The binder covered a largely helical surface of a response regulator from Paracoccaceae. Exposed hydrophobic side chains lay in the middle of this patch, with acidic residues along the same helix and a mix of acids and arginines in the loops at one end.

Target sequence, possibly a single domain of the protein: MTPADPAPPADERPLVLVVEDDLILGMTLVDDLEEAGFAVAGPARSVAEAIRLLAHQRPQAALLDIDLRGETSFPVARALHAQSVPFAFVSGNPPSSLPPEFETAMLLEKPVSPLLLATALEKLMQG

Starting design, a 69-residue minibinder: HLSPEEALQRRFESIAAVILEAYVRVKEALEGADEEDREELEEEEEALAIAYRSLWRAFKRALRRIRRQ

The predicted pose of the binder on its target:
């Protein structure tokens, strides 16, 4: 008996947008998500890249690093909200407060284990 | 006297630190880079990230083997 089911085929896996500017963190997060049974859009390294991906793909959820090189990911969060795509923020140094429009948003603190990622995404997709 | 898992972890950390130190230096250089140097630095950034990912995947595979025994 295996400890977990095999991953579903790639074309049937729920699509998750990942926004993360660090290449090492982005690559390892994608590996963790794919092992957990998700397909991944990205990682997008900037607000502009994330917006371009959203123009061409429909993710079922998103994971957003708050701090991108020289900007925050809040414009991506606004775009996701406008498209009714649920998301969580991910941060290694979470702020004491989020803008009022995101005060109830899910916030995950780095490092995020693969189990926590899968659990958080499943919860996001239920809502 | 280290367990197999502790020995594997230390070996991973030693190699990863070399890669991470170079990676951080490249990222710092990118903040000050002019356009002429930027492409080469971005290529090096990516190469270091790929090397780290390969090491990390190998570490995870080795760790799973130890834990199954």
């Amino acid at each position: 008996m295996t400890p977990a089911d095999p991953a579903p085929p790639a074309d049937e896996r729920p699509l998750v947008l990942v926004v993360e500017d660090d290449l090492i963190l982005g690559m390892t997060l994608v590996d963790d998500l794919e092992e957990a049974g998700f397909a991944v859009a990205g990682p997008a390294r900037s607000v502009a890249e994330a917006i371009r991906l959203l123009a061409h793909q429909r993710p079922q959820a998103a994971l957003l690093d708050i701090d991108l090189r020289g900007e925050t990911s809040f414009p991506v969060a606004r775009a996701l909200h406008a498209q009714s795509v649920p998301f969580a923020f991910v941060s290694g140094n979470p702020p004491s407060s989020l803008p009022p429009e995101f005060e109830t948003a899910m916030l995950l603190e780095k490092p995020v284990s693969p189990l926590l990622l899968a659990t958080a995404l499943e919860k996001l997709m239920q809502g | 006297h280290l367990s197999p898992e502790e020995a594997l972890q230390r070996r991973f950390e030693s190699i990863a630190a070399v890669i991470l130190e170079a990676y951080v230096r490249v990222k710092e250089a990118l903040e000050g880079a002019d356009e002429e140097d930027r492409e080469e630095l971005e290529e090096e950034e990516e190469a270091l990230a790929i090397a780290y990912r390969s090491l990390w995947r190998a570490f995870k595979r080795a760790l799973r083997r130890i834990r199954r025994q």

All structures here were computed, so every effect on binding is a prediction rather than a measurement.

In the starting model, the binder's first helix placed Y23 and K27 against target D22. Its second helix ran across target L23, I24, M27 and T28, then presented basic side chains to target D31, D32 and E35.

## Step 1: E13D/K27R/K60R

The combination E13D/K27R/K60R ranked better than the starting design and became the current lead. On the binder's first helix, K27 had paired only with target D22, whereas R27 packed against D22 and also formed a salt bridge with D21, despite lying near the like-charged target R45. Arginine's broad guanidinium group is well suited to spanning neighboring acids.

On the second helix, R60 kept the lysine's salt bridges to target D32 and E35, while binder I50 lost touch with target M27. Position 13 had no lasting target contact in either form. R27 was a plausible source of the gain, but no swap was tested alone.

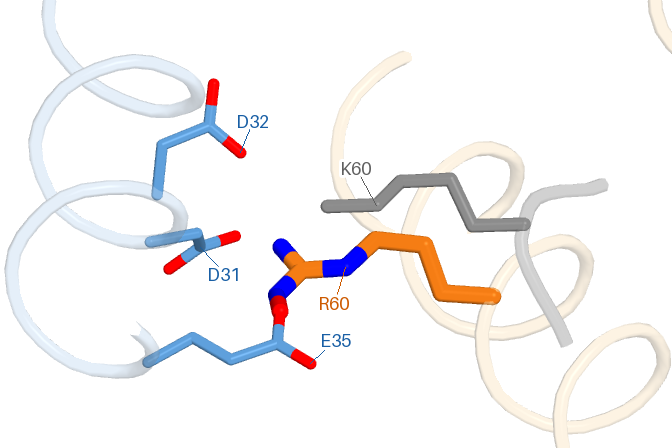
K60R beside target D31, D32 and E35, with the old side chain in gray, the new one in orange and target residues in blue. Here and below, any dashes link polar atoms that lie close in one sampled model; some don't hold up in repeat predictions, and the text doesn't count them.

## Step 2: R27K/E45Y/R60W

R27K/E45Y/R60W ranked far worse than the current lead and was discarded. The variant could not be placed reliably on the target, so its contacts were unknown. The swaps removed the charges that had linked binder E45 to target R45 and binder R60 to target D32 and E35, and shortened residue 27. Their separate costs could not be resolved.

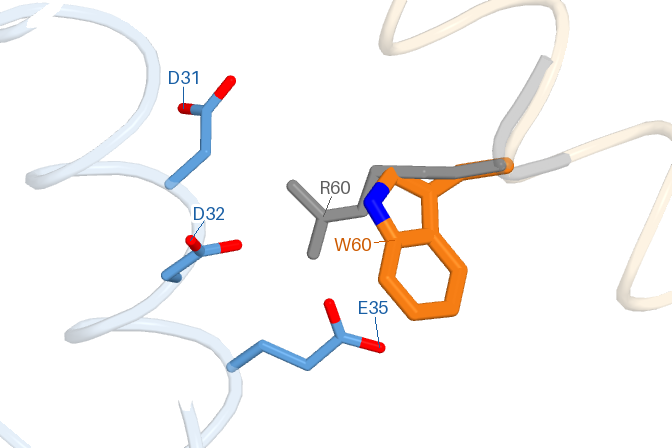
R60W near target D31, D32 and E35, with the variant superimposed on the earlier design's pose.

## Step 3: Y23N

Y23N was predicted to destabilize the complex greatly, and the lead stood. Binder Y23 had packed against target D22 and I24 while hydrogen bonding to D22 and the backbone of L23 and I24. The shorter asparagine kept only the I24 packing. Binder L20 and W56 gained contacts and Y52 lost one, but the missing hydrogen bonds seemed the likelier influence.

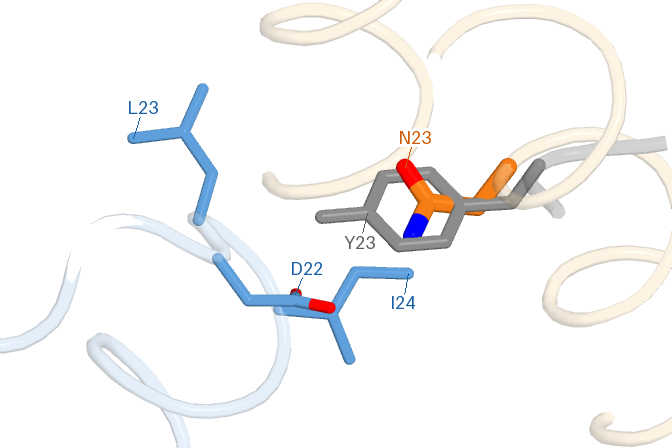
Y23N with target D22, L23 and I24.

## Step 4: W56Y

With W56Y the design ranked better, and this swap was carried forward into the current lead. On the second helix, tryptophan had rested on target T28. Tyrosine preserved that contact and added packing and a hydrogen bond to target D32, although binder R60 gave up its salt bridge to that residue. A ring tipped with a hydroxyl apparently suited this border between packing surface and acidic patch.

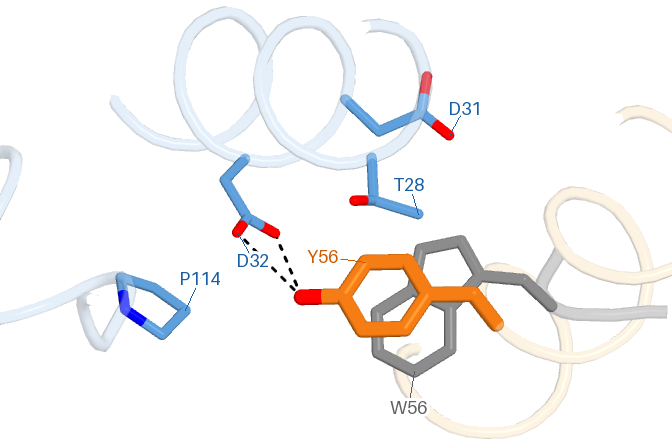
W56Y among target T28, D31, D32 and P114.

## Step 5: Y23H/R27K/R60K

Y23H/R27K/R60K ranked far worse and was dropped. Binder H23 packed on target I24 but made none of the tyrosine's hydrogen bonds. K27 held target D22 while losing D21, and K60 paired with D32 as well as E35. The losses clustered around the target's D21–D22 loop, suggesting that the damage arose there.

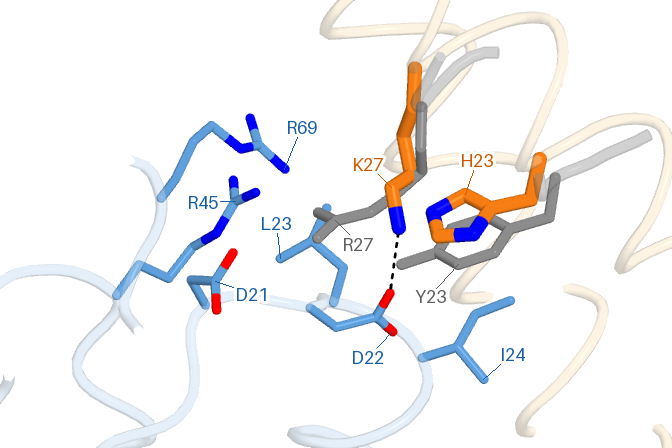
R27K and Y23H with target D21, D22, L23, I24, R45 and R69.

## Step 6: Y23N/E46V/Y52H

Y23N/E46V/Y52H ranked about level with the current lead, which was retained. This time binder N23 hydrogen bonded to target D22 and packed on I24, though it missed the backbone. On the second helix, residue 46 only grazed target L23 before and after, and H52 kept I24 but lost T28. Binder L20 also met I24. These contacts did not explain why losing Y23 was tolerated here.

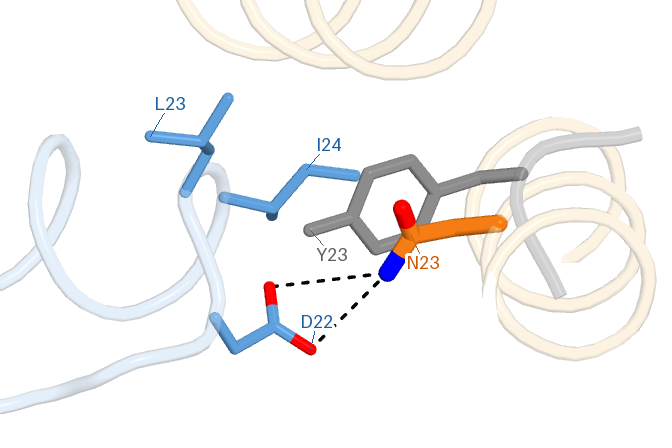
Y23N beside target D22, L23 and I24.

## Step 7: Y52H

On its own, Y52H left the ranking essentially unchanged and was not adopted. The smaller ring again stayed on target I24 and let go of T28, while binder L20 gained contact with I24. The tyrosine's reach to T28 therefore appeared dispensable.

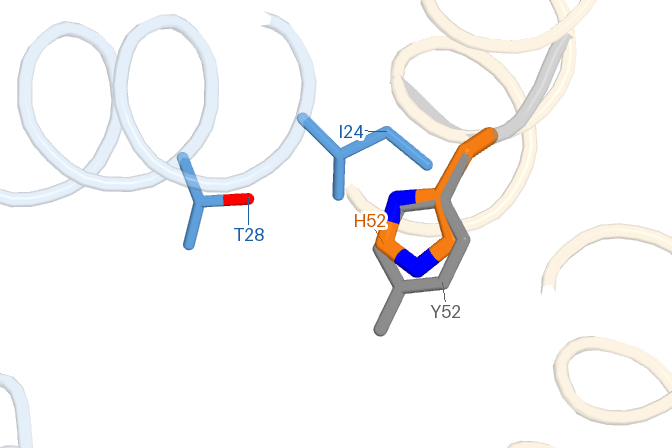
Y52H next to target I24 and T28.

## Step 8: Y23N with Y56 present

Y23N, now made in the lead carrying Y56, ranked worse and was set aside. The asparagine bonded to target D22 and packed on I24, without reaching the backbone of L23 and I24. Binder Y52 lost T28, and new contacts from binder L20 to I24, R27 to the D21 backbone and R60 to P114 evidently did not compensate. Comparison with step 6 suggested that the cost of asparagine depended on the accompanying swaps.

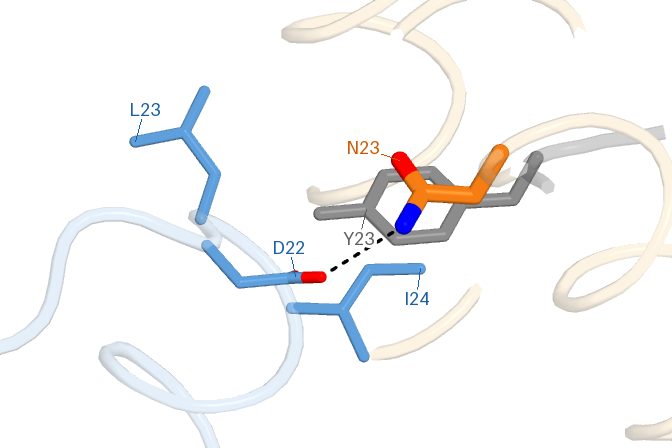
Y23N against target D22, L23 and I24.

## Step 9: R53E/R60M/R64N

A large destabilization was predicted for R53E/R60M/R64N, so the lead was kept. Along the second helix, R53 had formed a salt bridge with target D31, and R60 and R64 with E35. E53 retained only packing on M27, while M60 and N64 had no persistent partners. Nearby packing also shifted, with binder A49 leaving I24 and M27. Stripping positive charge from opposite an acidic surface, and adding an acid, probably accounted for the drop.

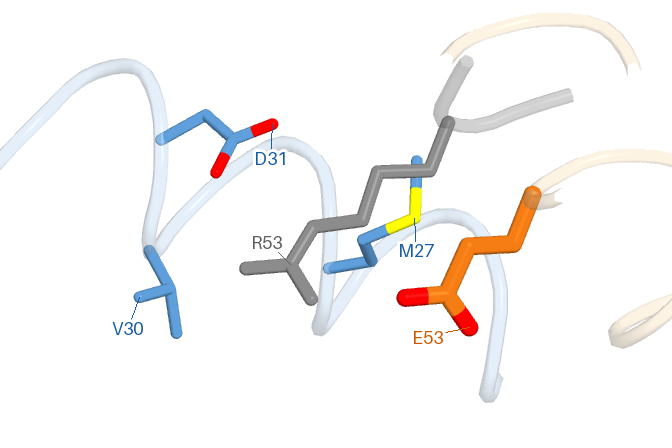
R53E with target M27, V30 and D31.

## Step 10: R53T

The single swap R53T ranked far worse and was rejected. Threonine still packed on target M27 but lost both the packing and the salt bridge with D31. Since threonine is neutral, no repulsion was needed to explain the penalty. Losing arginine's reach and charge was apparently enough.

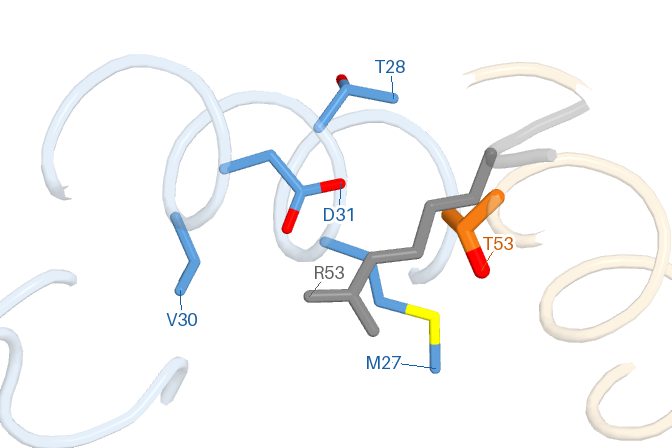
R53T near target M27, T28, V30 and D31.

## Step 11: R57F

R57F was predicted to destabilize the complex severely and went no further. One helical turn beyond R53, the binder's phenylalanine still packed on target D31 but could not form arginine's salt bridge. Binder Y52, R53 and Y56 also lost some packing, although E45 gained a salt bridge to target R69. D31 seemed to need a charged partner here, beyond mere coverage.

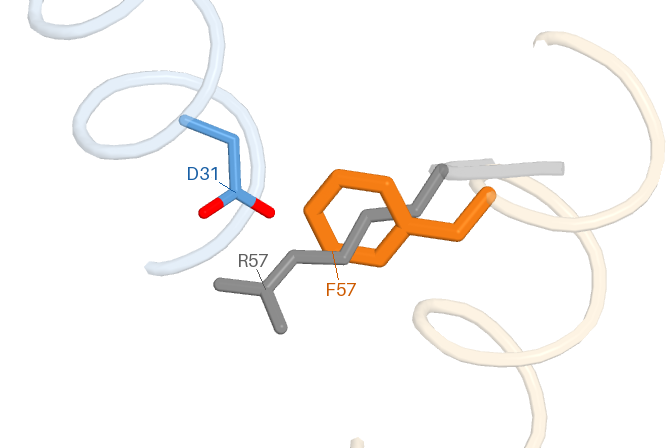
R57F beside target D31.

## Step 12: L30Q

The ranking hardly moved with L30Q, and the lead stayed as it was. At the edge of the interface on the first helix, leucine had only brushed target R69. Glutamine hydrogen bonded to it, as did the backbone of binder R27, which lost its packing on D22. Peripheral hydrogen bonds compete with water, which may explain the lack of benefit.

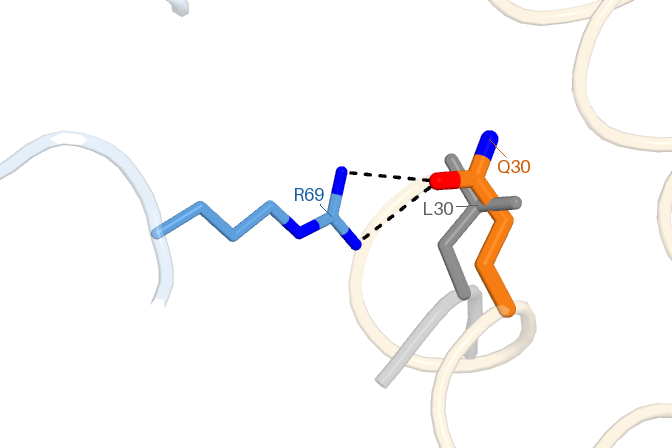
L30Q next to target R69.

## Step 13: A49G

A49G ranked worse and was not kept. From the binder's second helix, the alanine methyl had nestled among target L23, I24 and M27. Glycine made only glancing contact with I24 and M27. It probably left a gap in this hydrophobic patch, and glycine also tends to weaken helices.

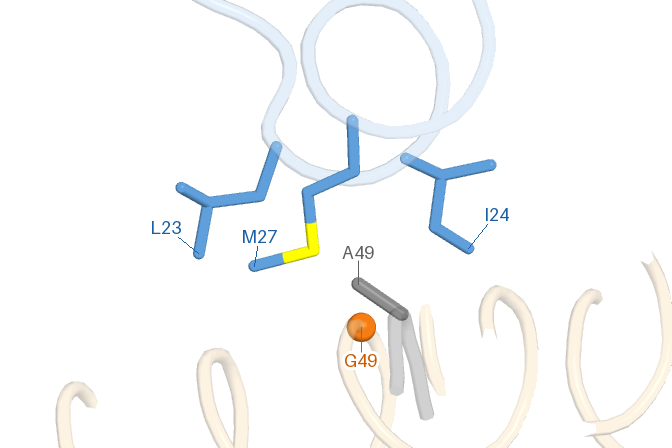
A49G among target L23, I24 and M27.

## Step 14: R60Y

R60Y was predicted to destabilize the complex, leaving the lead in place. The binder's salt bridge to target E35 disappeared, and tyrosine found no lasting contact in return. The side chain that had helped at position 56 thus appeared ill suited a turn later, where lysine and arginine could both pair with an acid.

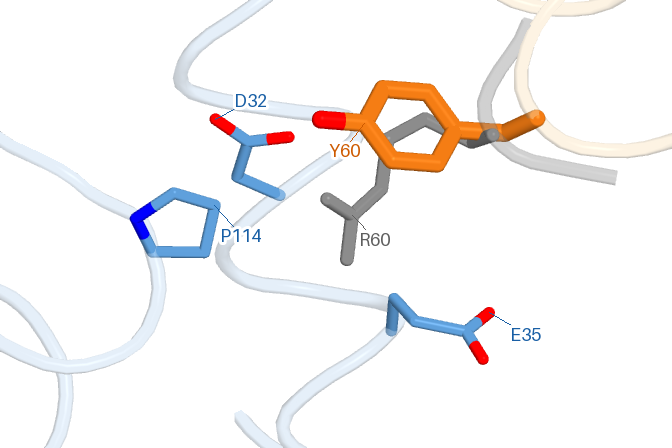
R60Y near target D32, E35 and P114.

## Step 15: Y23F

Y23F ranked far worse than the current lead and was abandoned. The binder's phenylalanine packed on target D22, L23 and I24, and R60 regained D32, but the hydrogen bonds to D22 and the L23–I24 backbone vanished. Because this swap removed only a hydroxyl, it was the clearest evidence that ring packing alone did not suffice.

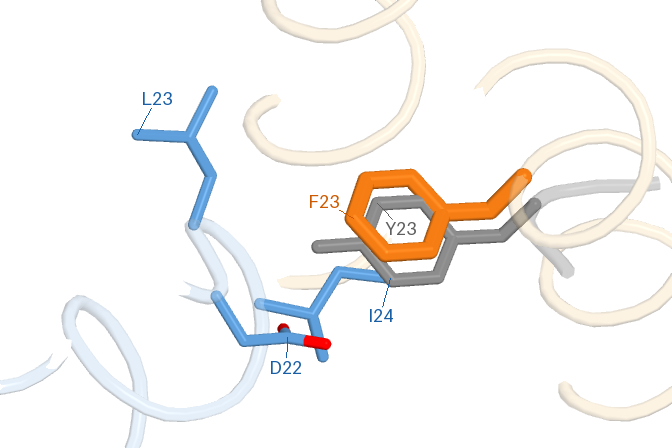
Y23F with target D22, L23 and I24.

## Step 16: E31Q/E45Q/Y52H

E31Q/E45Q/Y52H ranked far worse and was discarded, with no dependable binding geometry to inspect. Binder E31 had lacked a regular target partner, and Y52H alone had been neutral. Suspicion therefore fell on binder E45, which had packed on target L23 and paired with R45, but that swap was never isolated.

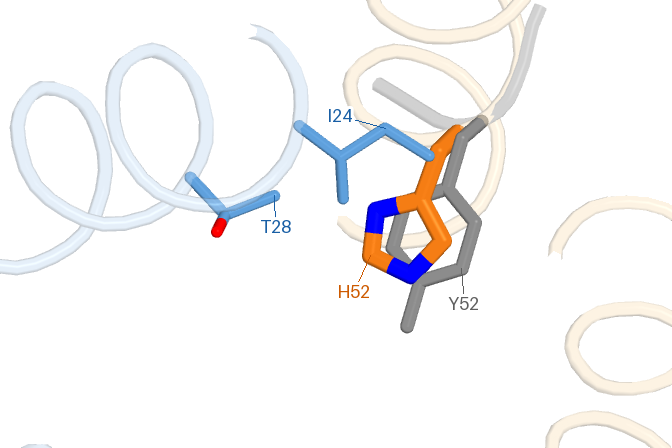
Y52H near target I24 and T28, with the variant overlaid on the earlier design's pose.

## Step 17: Y23R

For Y23R the predicted destabilization was large, and the lead held. The model gave no trustworthy placement of the binder. Although arginine might seem a natural partner for target D22, a flexible cation probably could not reproduce tyrosine's ring packing and backbone hydrogen bonds.

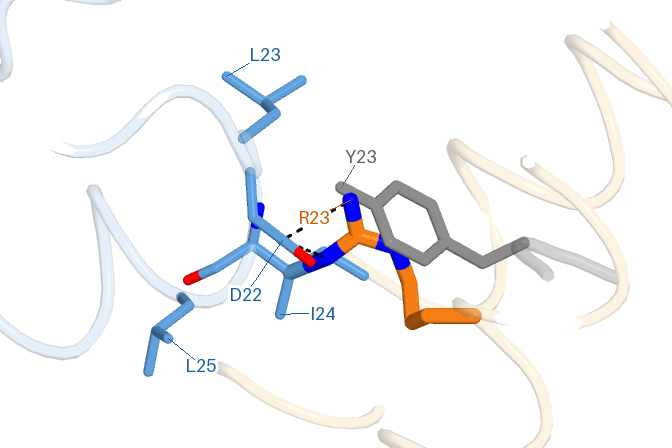
Y23R with target D22, L23, I24 and L25.

## Step 18: Y23K/E31A/E45Q

Y23K/E31A/E45Q ranked far worse and was not adopted. Its position on the target was also uncertain. The swaps removed both the binder's Y23 hydroxyl and the E45 charge that had faced target R45. Either could have mattered, and an effect of E31A could not be excluded.

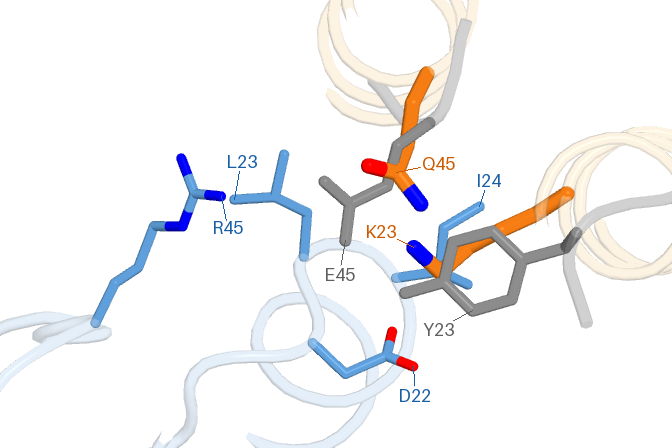
Y23K and E45Q with target D22, L23, I24 and R45.

## The resulting design

The best design was the lead from step 4, carrying E13D/K27R/W56Y/K60R. It ranked better than the start, and its interface was predicted with confidence.

Final sequence: HLSPEEALQRRFDSIAAVILEAYVRVREALEGADEEDREELEEEEEALAIAYRSLYRAFRRALRRIRRQ

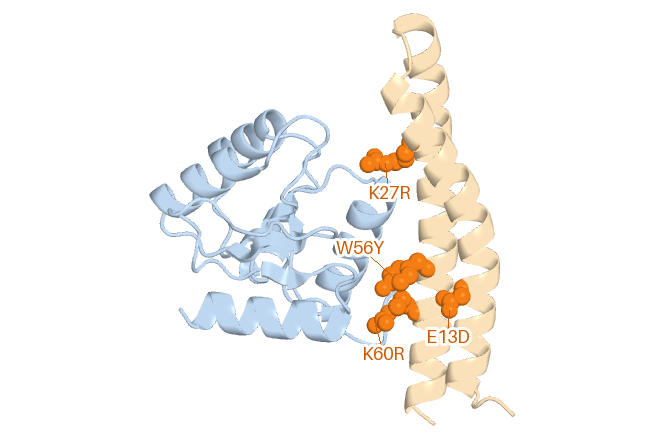
The whole final complex, with the target in pale blue, the binder in pale orange and side chains that differ from the start as orange spheres.

At the target's D21–D22 loop, the predictions favored tyrosine at binder position 23, with its hydroxyl bonded to D22 and the adjoining backbone. Arginine at 27 and glutamate at 45 complemented the nearby charges, though both were tested only in combinations. In the hydrophobic middle, alanine at 49 was preferred to glycine. Along the target's acidic stretch, the models favored arginines at 53 and 57 for D31, tyrosine at 56 for T28 and D32, and a positive charge at 60 for E35, which R64 also engaged.

Binder positions 30 and 52 tolerated the swaps tried. The changes to avoid, on these predictions, were removing the Y23 hydroxyl, leaving a gap at 49, and placing neutral or acidic side chains where arginines had met target D31 and E35.